# Substitutions in an antibody Fv directed at a plant 2'-phosphotransferase

The target is a 2'-phosphotransferase from Pentapetalae, and the sequence used may be a single domain of it. The binder is an antibody Fv, made of chains VH and VL.

Target sequence: MSPEEAPVCVHGTYRKNLESILASGLKRMNRMHLHFSCGLPTDGMRRDVNLLIFLDIKKALEDGIAFYISDNKVILTEGVDGVVPVDYFQKIESWPSRQPIPF

Starting design: VH: QVQLVQSGAEVKKPGSSVKVSCKASGGLDPDIATHWVRQAPGQGLEWMGEIALYEDGTDYNQRFKGRVTITADESTSTAYMELSSLRSEDTAVYYCARRLGEFSLVVFAIWGQGTLVTVSS VL: DIVMTQTPLSLSVTPGQPASISCRSSQSLSFDESTSLLHWYLQKPGQSPQLLIYEASKRASGVPDRFSGSGSGTDFTLKISRVEAEDVGVYYCMQSFDEPYTFGQGTKLEIK

Co-folded model of the target and the binder:
Amino acid sequence: MSPEEAPVCVHGTYRKNLESILASGLKRMNRMHLHFSCGLPTDGMRRDVNLLIFLDIKKALEDGIAFYISDNKVILTEGVDGVVPVDYFQKIESWPSRQPIPF
Amino acid sequence: QVQLVQSGAEVKKPGSSVKVSCKASGGLDPDIATHWVRQAPGQGLEWMGEIALYEDGTDYNQRFKGRVTITADESTSTAYMELSSLRSEDTAVYYCARRLGEFSLVVFAIWGQGTLVTVSS
Amino acid sequence: DIVMTQTPLSLSVTPGQPASISCRSSQSLSFDESTSLLHWYLQKPGQSPQLLIYEASKRASGVPDRFSGSGSGTDFTLKISRVEAEDVGVYYCMQSFDEPYTFGQGTKLEIK
Repeated sequence: MSPEEAPVCVHGTYRKNLESILASGLKRMNRMHLHFSCGLPTDGMRRDVNLLIFLDIKKALEDGIAFYISDNKVILTEGVDGVVPVDYFQKIESWPSRQPIPF
Repeated sequence: QVQLVQSGAEVKKPGSSVKVSCKASGGLDPDIATHWVRQAPGQGLEWMGEIALYEDGTDYNQRFKGRVTITADESTSTAYMELSSLRSEDTAVYYCARRLGEFSLVVFAIWGQGTLVTVSS
Repeated sequence: DIVMTQTPLSLSVTPGQPASISCRSSQSLSFDESTSLLHWYLQKPGQSPQLLIYEASKRASGVPDRFSGSGSGTDFTLKISRVEAEDVGVYYCMQSFDEPYTFGQGTKLEIK
């Protein structure tokens, strides 16, 4: 896929996970893929998340990380050995208040 | 109809712990958090924290930091709230609550019946 | 934390008359142009809270149309066009815009 196919690439999660994510990157854990949304979670979000992590998907694709878009507009990746490193985080915000969180 | 059924009232001594259960009749949806809210006698409502099963999503009101632990057992469709180092001011009714699946943002559409916890010496 | 301030704290109403309850937040609760994360609950005597109004102005399922909500930003109002005996209880506003979620202190409605 190309960066233009996913101009927004965002992962919803919880504030308690932030310290671990910043230390080790975003991990797929027991799942086959990490899941990202093409837009903000206003489109029928299924989780009560309070933190958004936006990816610099252009940089990640240029560095050879593979991304796929499903029929349901979910962005999927295996990362690098199951991890998307912090180097690819564009920004982090609170949800739904959208306050910037420095990292 | 989704229902939240809580465990019964408890009487506890100061310094002890209490664990309140909240069973969901439709099962725990991993994408829908169960929240805990308490109400001291004659007082208002205070949000304590939440748990969602996806990505082990828990969060706590910092007022309870270190004293509250929220867990869930998906196999029994039950969420738990444990409050430790109890004090007399922890005497309250403890509610579980959650949104319905058709809601996209957090709002408490369903409440448990409440569990009175009395802390007395 | 977002502070939620309700006024009045107590309200005594003759049956059939209107009632109005104000809720003010310490910061904007606007999620987008049409949505504010401000909700209203009624706690009838001896019962759990029940949802009345969500997202400032939307009635929950089964709530009579004599209840209405309005407002945006930091100022919100719950109105009951004709108070009935079953409306007795404590009304709470709540924000779910930013954690920790917070409630107003409550408004006790009584029939006089």

The site spans target His11 to Asn17, Arg31, the stretch from Thr42 to Asn50, and a loop containing Trp95, Pro96 and Ser97. Numbering is sequential along each chain and follows no antibody scheme. Every structure and effect described here is computed, not measured. Each round modifies the working design, the best sequence up to that point.

## The VH loops and the region around target Asp48

Round 1 introduces VH D31L/I32L/F103W, which is predicted to hurt binding severely. In the starting design, VH Asp31 of CDR-H1 lies against target Arg46 and Arg47 and shares a backbone hydrogen bond with the latter. VH Ile32 and, in CDR-H3, VH Phe103 only graze the target. The variant cannot be placed reliably, so its contacts are unknown. Removing a negative charge beside two arginines is a plausible cause, but the three effects cannot be separated.

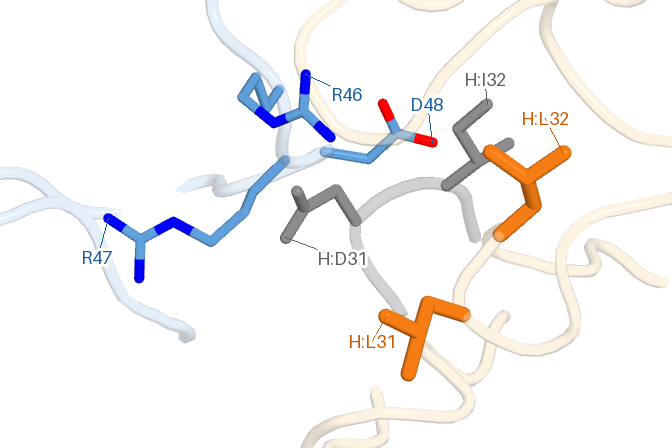
VH D31L/I32L is overlaid on the earlier pose near target Arg46, Arg47 and Asp48, with old side chains gray, new ones orange and target residues blue. Here and below, any dashes link polar atoms that lie close in one sampled model; only those that persist from model to model count as bonds in the text.

In round 2, VH D31S/D56E/T58V performs far worse than the starting design in the prediction. The charge of VH Asp31 is again removed. In CDR-H2, valine lacks the hydroxyl with which VH Thr58 can hydrogen bond to target Lys16, while VH Asp56 has little contact to lose. No dependable complex emerges, and no single substitution can be blamed. The starting design stays in place.

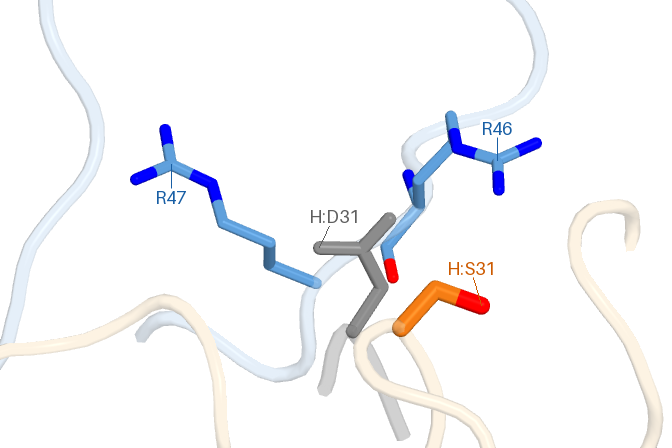
VH D31S is laid onto the earlier pose beside target Arg46 and Arg47.

Round 3 makes VH V106I in CDR-H3, which in the model leaves the binder better at binding the target. Both side chains rest against target Asp48, and the extra carbon of isoleucine may fill that space more fully. Elsewhere, VH Asp31 gains a salt bridge to target Arg47, VH Glu55 meets target Tyr14, and VH Ser104 meets target Thr42, although VL contacts with target Ser97 and Asn50 thin out. This variant becomes the working design.

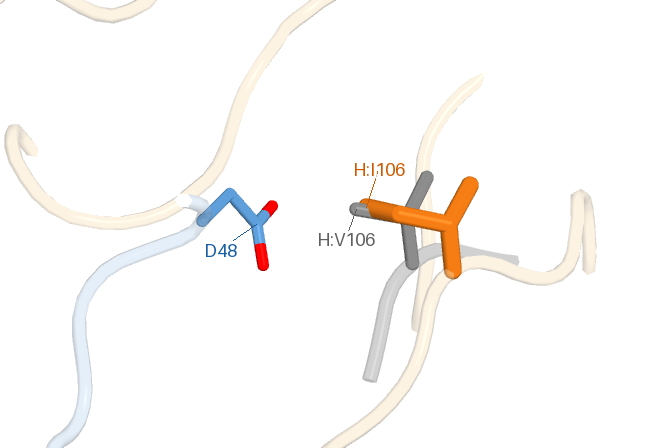
VH V106I is shown with target Asp48.

With VH Y54H in round 4, the modelled complex appears less stable than that of the working design. Histidine at this CDR-H2 position still leans on target Arg47 but loses the tyrosine's hydrogen bond to target Arg31, perhaps because it is shorter. The salt bridges from VH Asp31 to target Arg46 and Arg47 also disappear. Tyrosine is retained.

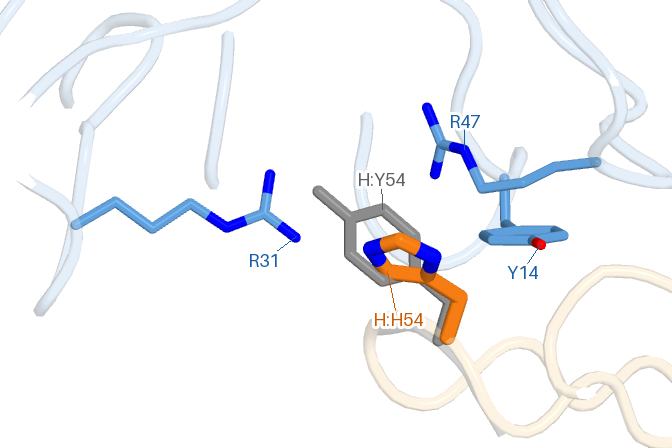
VH Y54H appears among target Tyr14, Arg31 and Arg47.

Round 5 combines VH A33H/D59L with VL L37V, and binding is expected to be much poorer. Beforehand, VH Ala33 sits against target Asp48 and hydrogen bonds to it through the backbone, VH Asp59 hydrogen bonds to target Asn50, and VL Leu37 touches target Pro96. Histidine may crowd the first contact, leucine cannot supply the second, and valine may fall short of the third. The variant has no reliable structure to distinguish these explanations and is set aside.

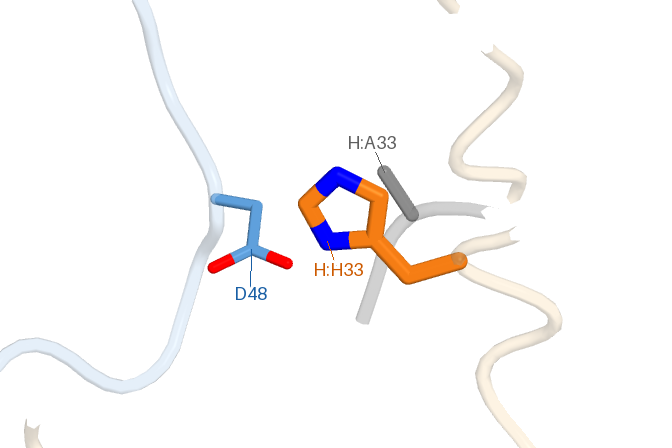
VH A33H is superimposed on the earlier pose next to target Asp48.

## CDR-H2 and target Tyr14

Round 6 tests VH A52G, and the computed outcome is strongly negative for binding. The methyl group of VH Ala52 rests on target Tyr14, and without it the model finds no convincing arrangement of the complex. Glycine probably both empties that space and loosens the loop. It is not carried forward.

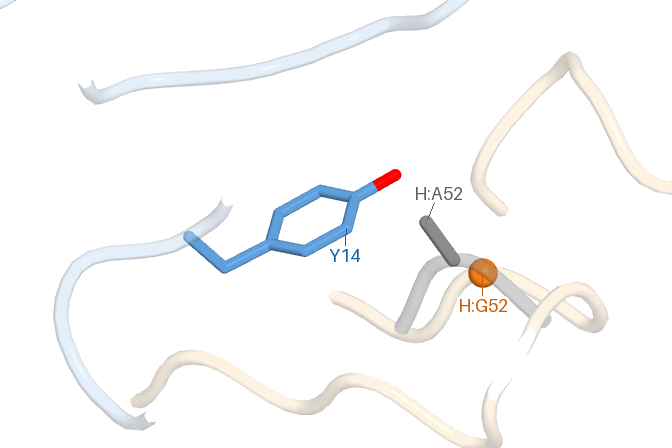
VH A52G is laid onto the earlier pose beside target Tyr14.

VH E55Y, in round 7, is predicted to damage binding greatly. In the working design, VH Glu55 hydrogen bonds to target Thr13 and lies along target Tyr14. The variant's placement is uncertain, but a bulky, neutral ring may fit poorly where a flexible carboxylate sat. Glutamate stays.

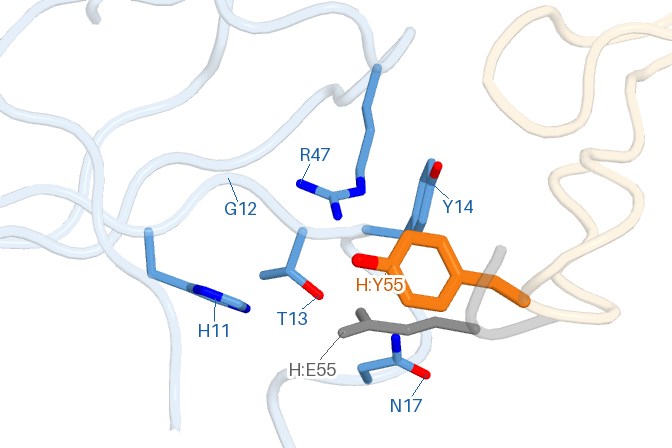
VH E55Y is overlaid on the earlier pose with target His11 to Tyr14, Asn17 and Arg47.

## Contacts around target Thr42 and Pro96

In round 8, the VL F31Y variant is modelled to perform far worse than the working design. VL Phe31 of CDR-L1 nestles against target Thr42, Trp95 and Pro96. Tyrosine adds only a hydroxyl, yet no trustworthy complex results, which suggests that this largely nonpolar patch lacks room or a partner for that group. Phenylalanine is kept.

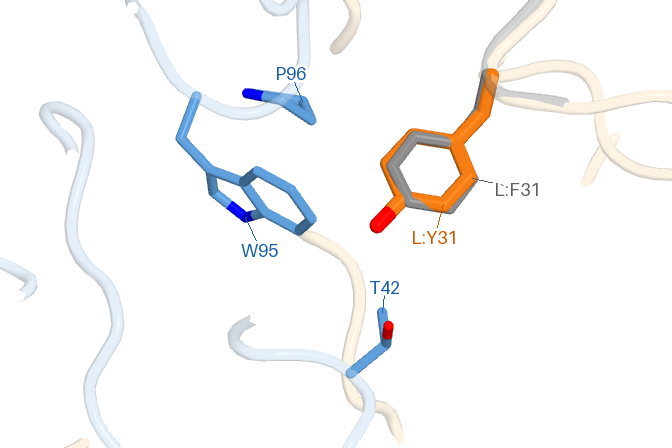
VL F31Y is placed on the earlier pose with target Thr42, Trp95 and Pro96.

Round 9 joins VH G101A/L105F to VL E99L, leaving a binder with better predicted binding. VH Leu105 contacts target Thr42 and Trp95, whereas phenylalanine contacts target Thr42 and Pro96. In CDR-L3, VL Leu99 settles against target Asn50, which the glutamate only brushed, and VH Ala101 just reaches target Arg46. VH Glu55 also gains a salt bridge to target Arg31, while VH Asp31 loses its bridge to target Arg46. Better nonpolar packing may explain the gain, though no substitution can be credited alone. All three enter the working design.

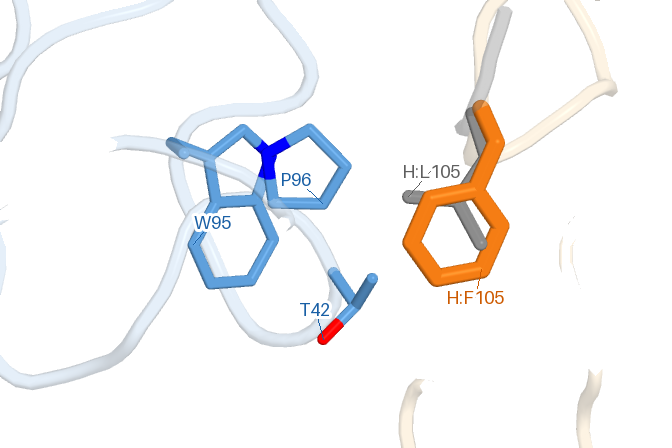
VH L105F is shown with target Thr42, Trp95 and Pro96.

## CDR-H2, CDR-H3 and CDR-L3

Carrying VH A52V in round 10, the predicted complex appears more stable than that of the working design. Valine contacts target Tyr14, as alanine does. The order of glycine, then alanine, then valine suggests that more nonpolar bulk against this ring helps, at least up to valine's size. The substitution is adopted.

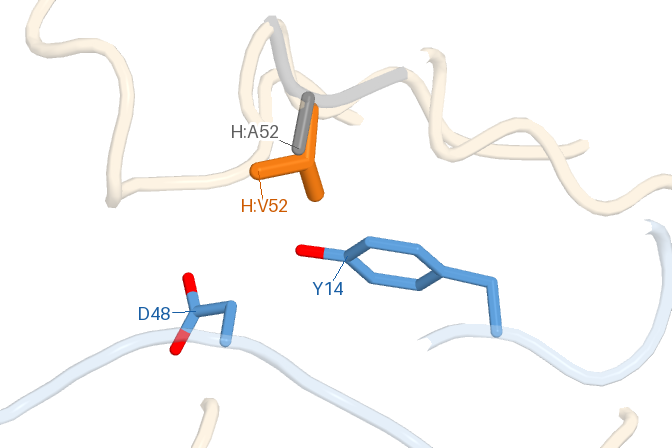
VH A52V appears with target Tyr14 and Asp48.

When VL F97Y is made in round 11, binding is expected to be comparable. The CDR-L3 ring stays against target Ser97, and tyrosine adds a hydrogen bond to that residue's backbone. The new bond may only repay the cost of taking the hydroxyl out of water. The working design is unchanged.

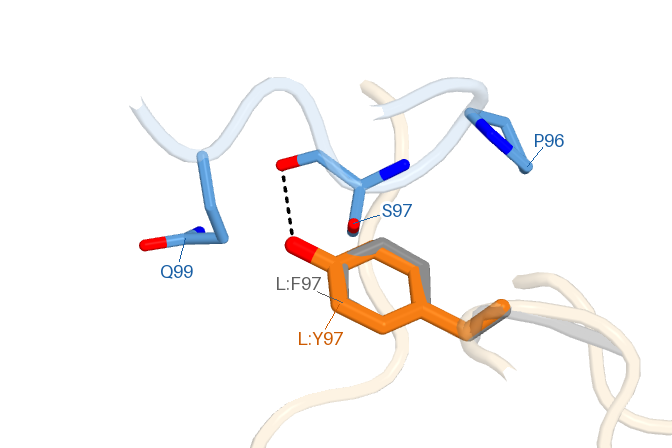
VL F97Y is drawn beside target Pro96, Ser97 and Gln99.

Round 12 tests VH F103Q, and the computed effect on binding is about neutral. Either side chain only skims target Arg46, so this CDR-H3 position seems peripheral. VL Phe97 regains a backbone hydrogen bond with target Ser97, without evident benefit. Glutamine is not adopted.

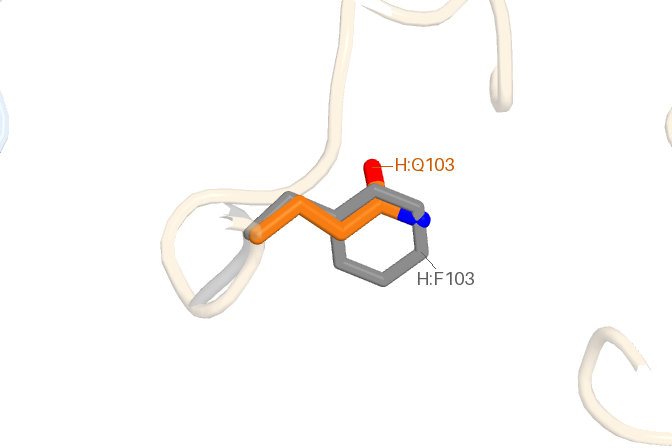
VH F103Q is shown with no target residue near enough to draw.

VH Y54F/R99E/E102W, in round 13, is predicted to weaken binding sharply. In the working design, VH Tyr54 hydrogen bonds to target Arg47 and the backbone of target Gly12. VH Arg99 forms a salt bridge with target Asp48 and a hydrogen bond to the backbone of target Arg46, which VH Glu102 scarcely reaches. The variant yields no credible pose and is dropped. Reversing the charge beside target Asp48 is a likely contributor, but the lost hydroxyl or the bulky tryptophan could also matter.

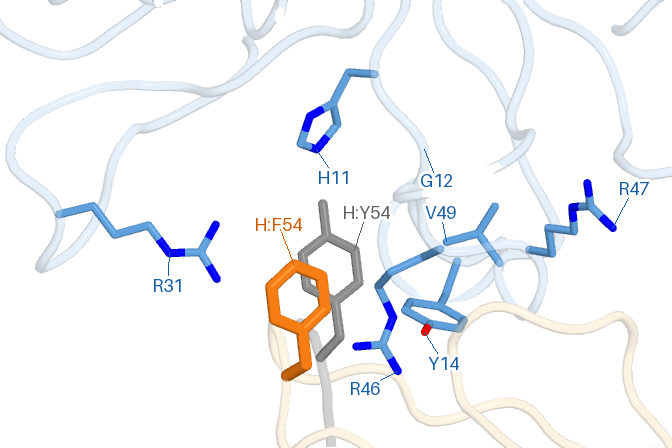
VH Y54F is shown among target residues including Gly12, Tyr14, Arg31 and Arg47.

In round 14, VH F103L performs on par with the working design in the model. The faint contact with target Arg46 fades, and leucine finds no lasting replacement. Together with round 12, this suggests that the aromatic ring contributes little. The working design again stands.

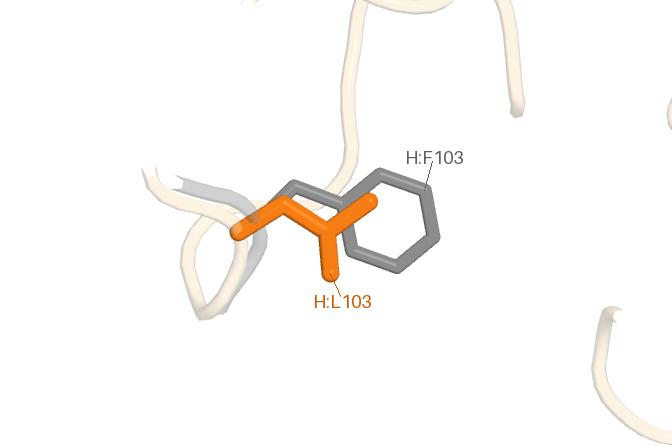
VH F103L appears without any target residue in drawing range.

Round 15 makes VL D98I in CDR-L3, which leaves the binder better at binding in the prediction. Isoleucine gives up the aspartate's hydrogen bond to target Ser97 but still lies against that residue. Meanwhile VL Phe97 reaches target Pro96, VH Thr58 hydrogen bonds to target Lys16, and VH Asp59 forms a salt bridge with target Arg15. The benefit may therefore come partly from a small shift across the interface. Isoleucine is kept.

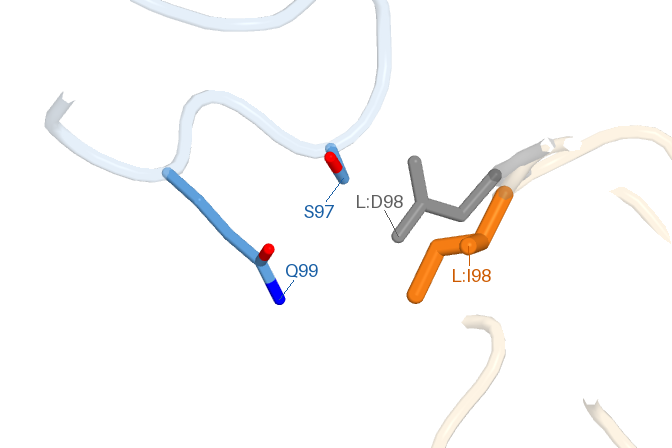
VL D98I is drawn with target Ser97 and Gln99.

## The interface as a whole

The best design in the series carries VH A52V/G101A/L105F/V106I and VL D98I/E99L, and its predicted binding is far better than that of the starting design.

Final design: VH: QVQLVQSGAEVKKPGSSVKVSCKASGGLDPDIATHWVRQAPGQGLEWMGEIVLYEDGTDYNQRFKGRVTITADESTSTAYMELSSLRSEDTAVYYCARRLAEFSFIVFAIWGQGTLVTVSS VL: DIVMTQTPLSLSVTPGQPASISCRSSQSLSFDESTSLLHWYLQKPGQSPQLLIYEASKRASGVPDRFSGSGSGTDFTLKISRVEAEDVGVYYCMQSFILPYTFGQGTKLEIK

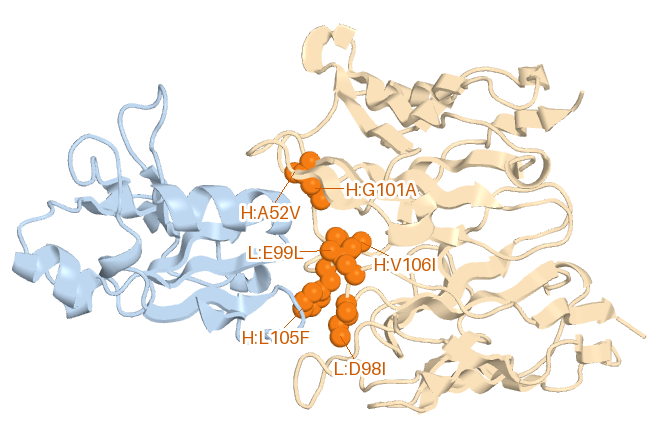
The whole final complex shows the target in pale blue and the binder in pale orange, with side chains that differ from the start as orange spheres.

For the polar part of this site, the predictions favor matching charges and hydrogen bonds. VH Tyr54 and VH Glu55 serve the target's His11 to Tyr14 region, and each outperforms the single replacement tried. VH Asp31 faces target Arg47, VH Arg99 and the small VH Ala33 face target Asp48, and VH Thr58 and Asp59 engage target Lys16, Arg15 and Asn50. These five positions are tested only in combinations.

Around those contacts, the predictions favor well-fitted nonpolar side chains: VH Val52 on target Tyr14, VH Ile106 on target Asp48, VL Phe31 on target Trp95 and Pro96, and VL Ile98 on target Ser97. VH Ala101, VH Phe105 and VL Leu99 are favored as a group. VH position 103 tolerates glutamine or leucine, and VL position 97 tolerates tyrosine. The predictions disfavor glycine at VH 52, histidine at VH 54, tyrosine at VH 55 or VL 31, and combinations that remove or reverse the charges at VH 31, 59 or 99.